Client: A tryptophan stands out on the helical face of my target, a superoxide dismutase from a Roseiflexaceae bacterium. I have a 71-residue minibinder design for that face.

Target: MKVLIIARLRAEATAERIAPHIRAQAAAVWHTYKSNQLREMYYWANENKPGGAVLVYETGTVEAARDLAQSLPIAQAELVDVEVYVLEPYLNVEALFAASGEPINA

Starting binder: MTVTIEIVREEGYTAITYYYSYSDSNGHDYYVYVFLFYDDDGDDYMVFVFYYDDDDDDDDVFFFFFFLRRR

This is the structural model for those sequences.
């Protein structure tokens, strides 16, 4: 399954508090990517202020993805708040095809 | 100006770390960490950059850059 993780920087996450963890963070991201667990990762910023990271994991359970995210050095240092969402495909694809002239359960 | 380069070879990949620091004449300290990982095949890269400007005005300015490539 695909699991979306939103890791939002907390107010106390200053550059000085992040810097000691950044080497281990980079290594953890690399290792989880090479093990085919981490699929995508992006950072965001608003008005030049970093907001956090978006991660997409591929795991067998949502708990496995949550554990991977919570194991990240930045999460272990309590510098981010972690949100977890199970991603599913768009379920109303048949309604899109109904617009081509085929009724759904007439 | 300080430049440090660390190269670590592990099983299946290489990690290169660049650490750069610079102080300007106004007392601003700038720090840049660049992490480059690549596997032994050279098929995959990861570049991760952490930059920050440490000054006394309580405004921490910092940035992340992340790039992941498959070849």
């Amino acid at each position: 399954m695909k699991v979306l993780i939103i890791a939002r920087l907390r107010a106390e996450a200053t550059a000085e508090r992040i810097a000691p963890h950044i080497r281990a963070q980079a290594a953890a991201v690399w290792h989880t990517y090479k093990s085919n667990q981490l699929r995508e990762m992006y950072y965001w910023a608003n008005e030049n202020k970093p907001g956090g990271a978006v991660l997409v994991y591929e795991t067998g359970t949502v708990e496995a993805a949550r554990d991977l995210a919570q194991s990240l050095p930045i999460a272990q240092a309590e510098l981010v708040d972690v949100e977890v969402y199970v991603l599913e495909p768009y379920l109303n694809v048949e309604a899109l095809f109904a617009a081509s002239g085929e009724p759904i359960n007439a | 100006m300080t430049v440090t380069i660390e190269i670590v070879r592990e099983e299946g990949y290489t990690a290169i770390t660049y650490y750069y620091s610079y102080s300007d004449s106004n007392g601003h300290d700038y720090y840049v960490y660049v992490f480059l990982f690549y596997d032994d095949d050279g098929d995959d890269y990861m570049v991760f950059v952490f930059y920050y400007d440490d000054d006394d005005d309580d405004d921490d300015v910092f940035f992340f850059f992340f790039f992941l490539r498959r070849r």

Consultant: That is the target's Trp30, and the binder lays a sheet across its helix. All structures and binding changes here are computed, not measured. Each trial mutates the template, the best binder so far.

Client: How does D39I+F66L+R70M compare with the starting template?

Consultant: It is predicted to fall far short, with no reliable pose. In the template, binder Asp39 forms a salt bridge with target Lys34, Phe66 rests on target Val29, Met41 and Tyr43, and Arg70 hydrogen-bonds to target Tyr33. Losing the polar links may matter, but no mutation is isolated.

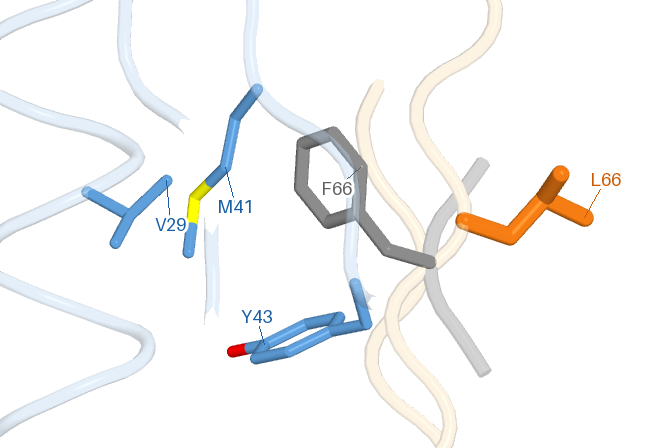
F66L, laid onto the earlier pose, with the old side chain gray, the new one orange and target Val29, Met41 and Tyr43 blue. Each close-up shows one of several predicted models, with close polar atoms joined by dashes; only those that persist from model to model count as bonds in the text.

Client: Does D39K+D44N help, hurt or do neither?

Consultant: It hurts badly in the prediction, again leaving no trustworthy pose. Both binder aspartates pair with target Lys34. Asparagine removes one charge and lysine reverses the other, plausibly turning attraction into repulsion.

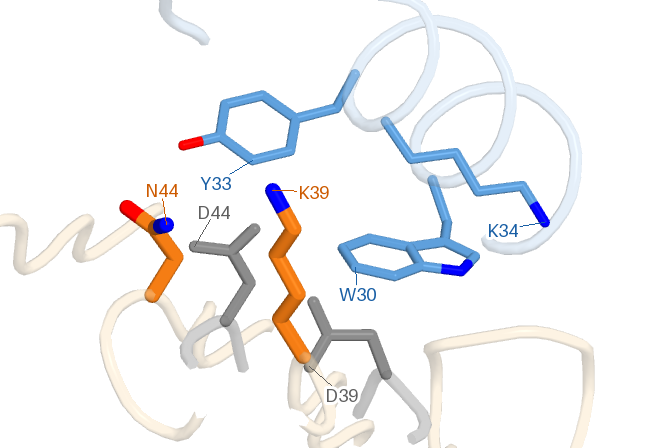
D39K and D44N with target Trp30, Tyr33 and Lys34.

Client: If built, would T17E+F66L beat the template?

Consultant: Most likely, yes. On the binder's second strand, Glu17 replaces threonine's hydrogen bond to target Arg23 with a salt bridge. Leu66, on the fifth, keeps target Met41 and Tyr43 but loses Val29. Both carry forward, and F66L alone seems unlikely to explain the first trial.

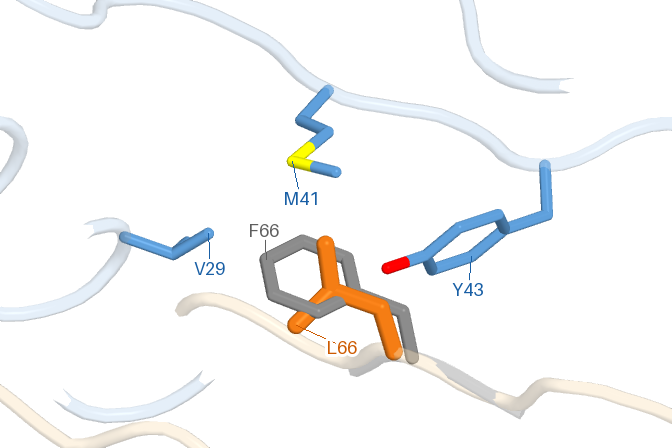
F66L with target Val29, Met41 and Tyr43.

Client: What is the expected outcome of M46A+L68E+R71Y?

Consultant: Probably much diminished binding, and the pose shifts. Binder Met46 covers target Ala26, Val29 and Trp30, whereas alanine reaches only Trp30. Glu68 hardly meets target Tyr33, where leucine sits snugly, and position 71 makes no lasting contact either way. Lost hydrophobic coverage is a likely cause.

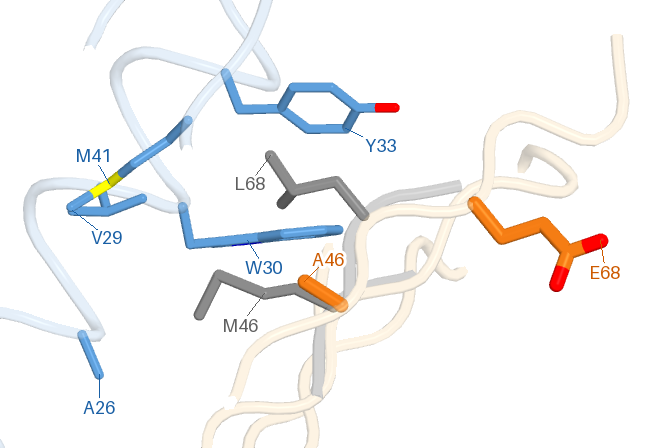
M46A and L68E with target Ala26, Val29, Trp30, Tyr33 and Met41.

Client: I claim V8E+R69E binds better than the template. Do you agree?

Consultant: I disagree; it is predicted to be about equal, so the template stays. Binder position 8 loses only a glancing touch on target Arg23. Position 69 hydrogen-bonds to target Tyr33 through its backbone, which glutamate does just as well.

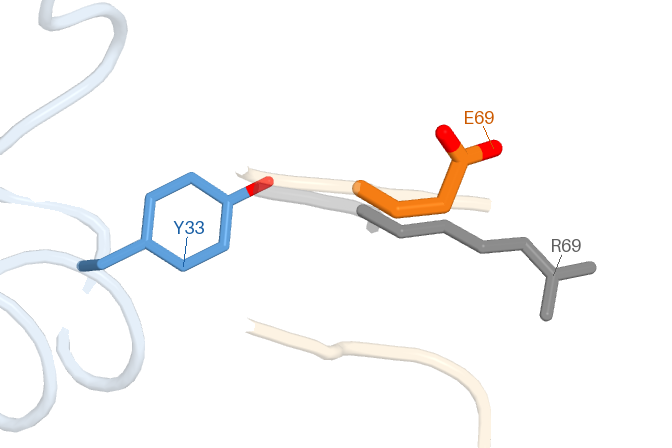
R69E with target Tyr33.

Client: Would E6L+L68F make binding worse or better?

Consultant: Neither, in the model, and neither mutation is kept. Binder Glu6 only grazes target Arg23 in this template, so leucine sacrifices little. Phe68 retains target Tyr33 and adds Val29, with no evident benefit.

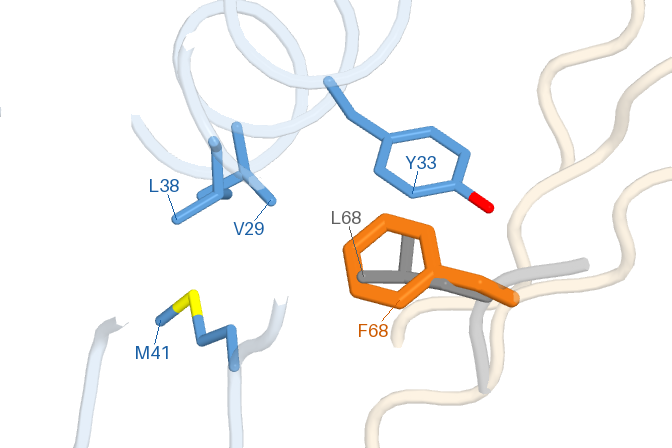
L68F with target Val29, Tyr33, Leu38 and Met41.

Client: How does D39E+Y45H+L66A compare in affinity?

Consultant: It is predicted to fall short. Binder Glu39 keeps its charge but lies against target Trp30, losing the Lys34 salt bridge. Ala66 keeps target Tyr43 but no longer reaches Met41. Position 45 stays marginal, so either of those losses could be responsible.

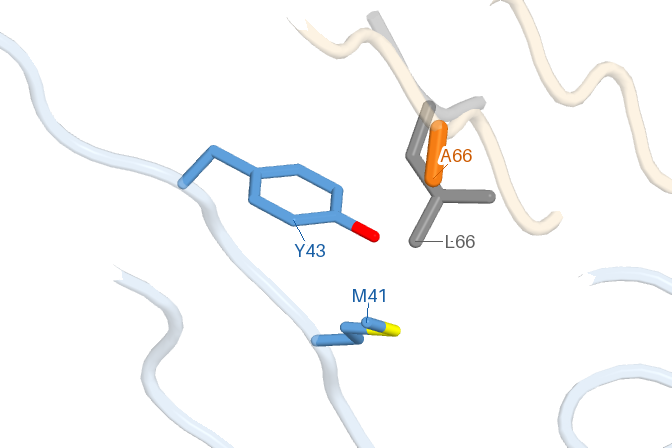
L66A with target Met41 and Tyr43.

Client: How would you rate F50S+F62S?

Consultant: It hurts greatly, and no dependable pose is predicted. Binder Phe50 covers target Ala15, Ile18, Ala19 and Ile22, while Phe62 covers Leu9, Ala15, Ile18 and Pro50. Small, polar serines presumably cannot fill this greasy patch.

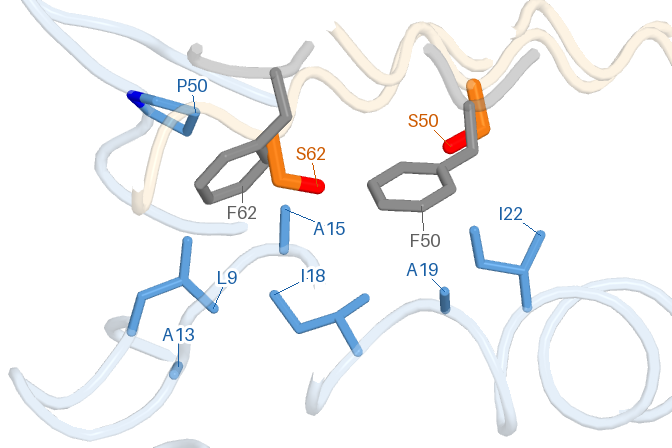
F50S and F62S with target Leu9, Ala15, Ile18, Ala19, Ile22 and Pro50.

Client: Would Y13F+F37W+M46F beat the template?

Consultant: Probably not; it is expected to fall far short, without a credible pose. Binder Tyr13, Phe37 and Met46 surround target Trp30. Phe13 lacks the hydroxyl that likely makes the hydrogen bond to target His31, and bulkier residues at 37 and 46 may crowd the helix near Ala26.

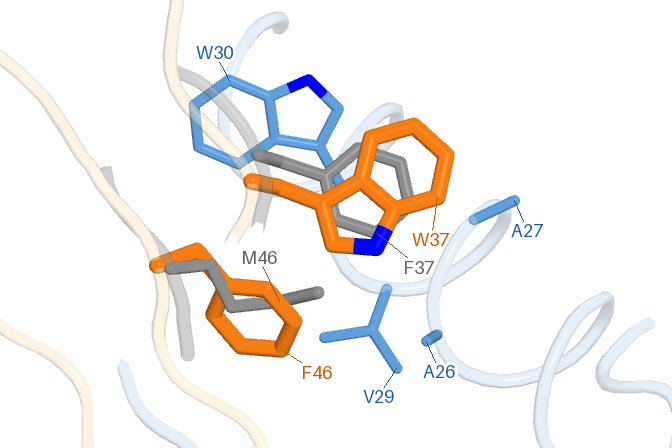
F37W and M46F with target Ala26, Ala27, Val29 and Trp30.

Client: What should I expect from E17I+F48M+R71Q?

Consultant: Probably improved binding, making this the new template. Binder Ile17 lies against target Arg23, so a salt bridge there appears dispensable. Flexible Met48, on the fourth strand, keeps target Ala26 and trades Ile22 and Tyr43 for Val29, while binder Phe64 picks up Ile22. Gln71 has no stable contact. The credit cannot be divided.

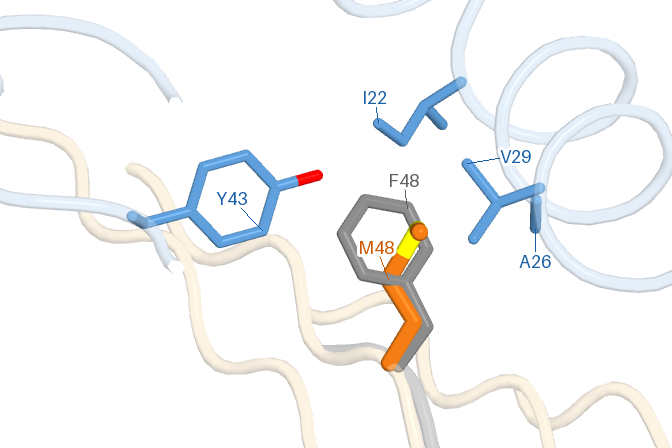
F48M with target Ile22, Ala26, Val29 and Tyr43.

Client: Suppose I claim Y52V+F62W+F64I is a better binder.

Consultant: I agree, as a prediction, and all three carry forward. Binder Trp62 keeps phenylalanine's partners and adds target Thr14. The smaller Val52 retains only target Ala15, and Ile64 only Ile22. Binder Met48 moves from Val29 to Ile22 and Gln25, and Leu66 takes up Val29. The larger ring with smaller neighbours may fit better, even though binder Asp44 loses its Lys34 salt bridge.

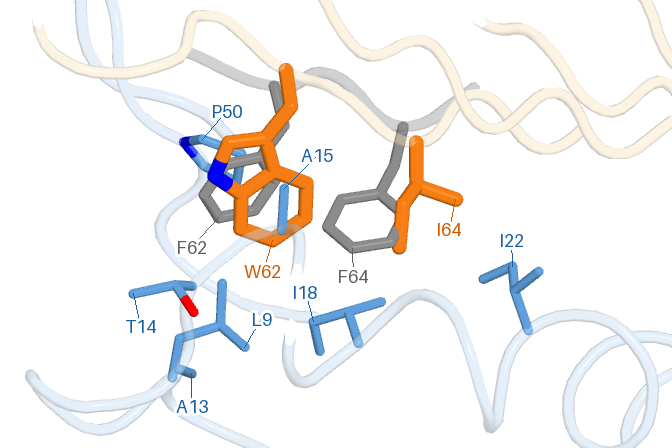
F62W and F64I with target Leu9, Thr14, Ala15, Ile18, Ile22 and Pro50.

Client: Hypothetically, is F37H+M46I+R70P worse or better?

Consultant: Far worse in the model, which finds no convincing pose. Binder Phe37 covers target Ala26, Ala27 and Trp30, and histidine is more polar. Branched Ile46 may fit the helix less well than methionine. Proline lacks both the backbone NH and the side chain of binder Arg70, which hydrogen-bonds to target Tyr33 and Asn36. Any could contribute.

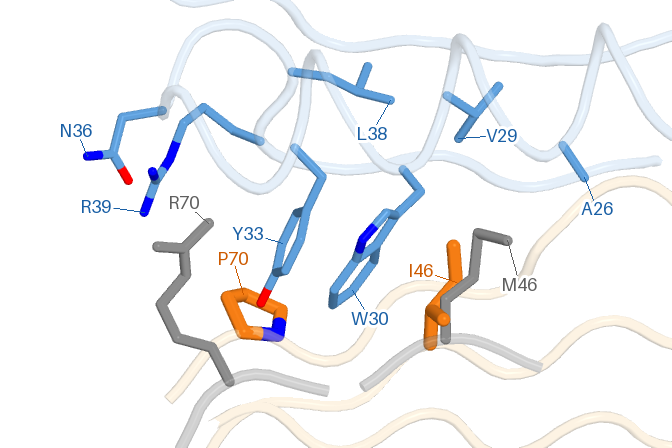
M46I and R70P with target Ala26, Val29, Trp30, Tyr33 and Asn36.

Client: How does I17Q+W62L+R70S compare with the template?

Consultant: Its predicted binding falls far short. Binder Gln17 adds a hydrogen bond to target Arg23, but Leu62 loses Leu9, Thr14 and Ile18. Ser70 keeps only a backbone hydrogen bond to target Tyr33. A weakened hold at both ends of the site is the likely reason.

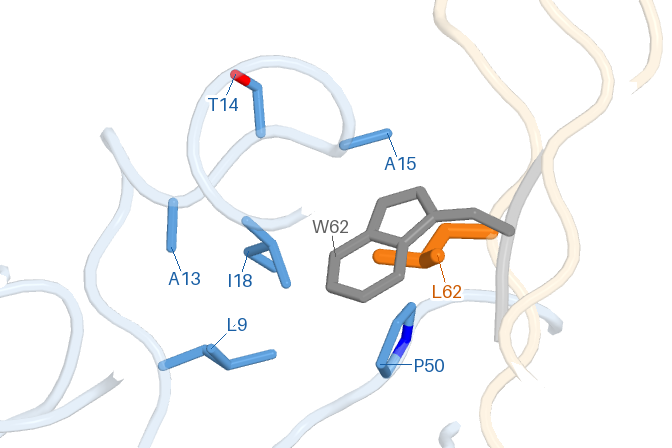
W62L with target Leu9, Thr14, Ala15, Ile18 and Pro50.

Client: What is your rating for E6Q+Y38R+W62V?

Consultant: It is predicted to hurt. Binder Gln6 gives up the salt bridge that Glu6 makes with target Arg23 in this template, and position 38 still only skims target Trp30. Of tryptophan's partners, Val62 reaches just Pro50, again suggesting that size matters there.

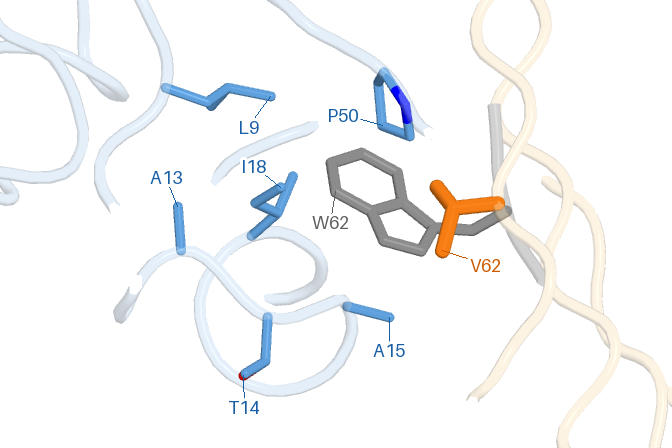
W62V with target Leu9, Thr14, Ala15, Ile18 and Pro50.

Client: If built, would V3I+F65Y+L66P come out ahead?

Consultant: Probably not; it should fall far behind. Binder positions 3 and 65 make no persistent target contact before or after. Pro66 exchanges target Val29 and Met41 for Tyr43. Since proline also tends to distort strands, it is the main suspect.

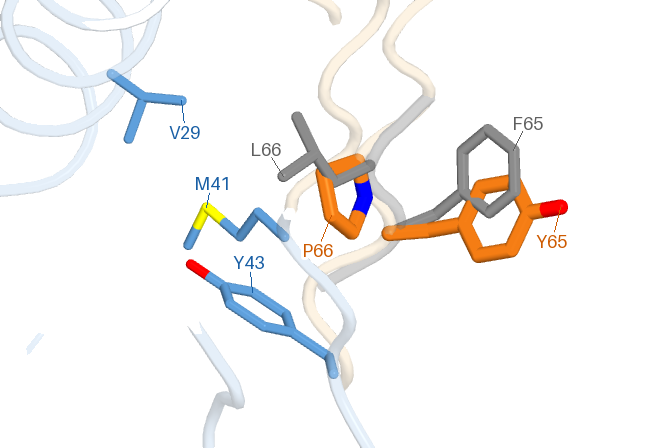
F65Y and L66P with target Val29, Met41 and Tyr43.

Client: What outcome is expected for F37L+D39I+Y45K?

Consultant: Probably greatly diminished binding, with no reliable pose. In the template, binder Phe37 and Asp39 rest against target Trp30, while Tyr45 merely brushes it. Losing the ring at 37 may be costly. Asp39 has no salt bridge here, so the contacts do not fully explain any cost of replacing it.

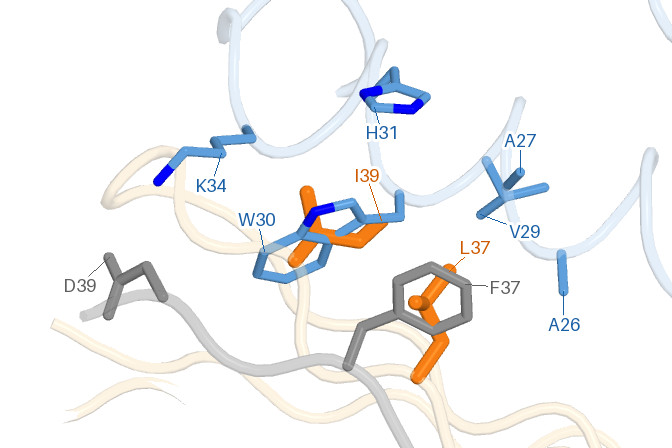
F37L and D39I, laid onto the earlier pose, with target Ala26, Ala27, Trp30 and Lys34.

Client: I claim Y33E+F63Q is the better binder. Agreed?

Consultant: No, it is predicted to be about equal, and the template stands. The binder's own Tyr33 leans on target Ile22, which glutamate scarcely reaches, but other binder residues may cover it well enough. Position 63 stays peripheral, near target Pro50.

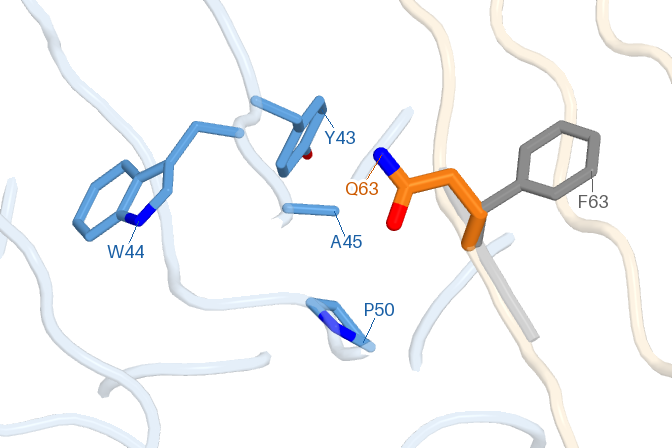
F63Q with target Tyr43, Trp44, Ala45 and Pro50.

Client: Which design is best overall?

Consultant: The one carrying T17I+F48M+Y52V+F62W+F64I+F66L+R71Q. It has a confidently modelled interface and is predicted to bind far better than the start.

Final binder: MTVTIEIVREEGYTAIIYYYSYSDSNGHDYYVYVFLFYDDDGDDYMVMVFYVDDDDDDDDVWFIFLFLRRQ

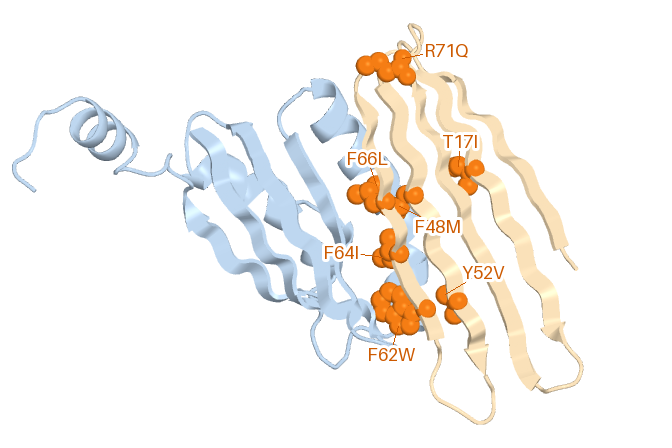
The whole final complex, with the target pale blue, the binder pale orange and side chains that differ from the start as orange spheres.

Client: So what does this target want from a binder?

Consultant: The predictions favor a hydrophobic sheet with polar edges, though mutations always come in groups, so individual roles are inferred. Around target Ala15 and Ile18, they favor large aromatics: binder Phe50 and Trp62. Along target Ile22 to Val29, they favor binder Phe35 with the nonaromatic Met48, Ile64 and Leu66. Around target Trp30, they favor keeping binder Tyr13, Phe37 and Met46.

At the edges, they favor binder Asp39 and Asp44 near target Trp30 and Lys34, Arg70 at target Tyr33 and Asn36, and leucine or phenylalanine at 68. Binder position 17 accepts an acidic or hydrophobic side chain against target Arg23. The things to avoid are shrinking binder positions 50 or 62, reshaping 37 or 46, placing positive charge near target Lys34, and putting proline in the fifth strand.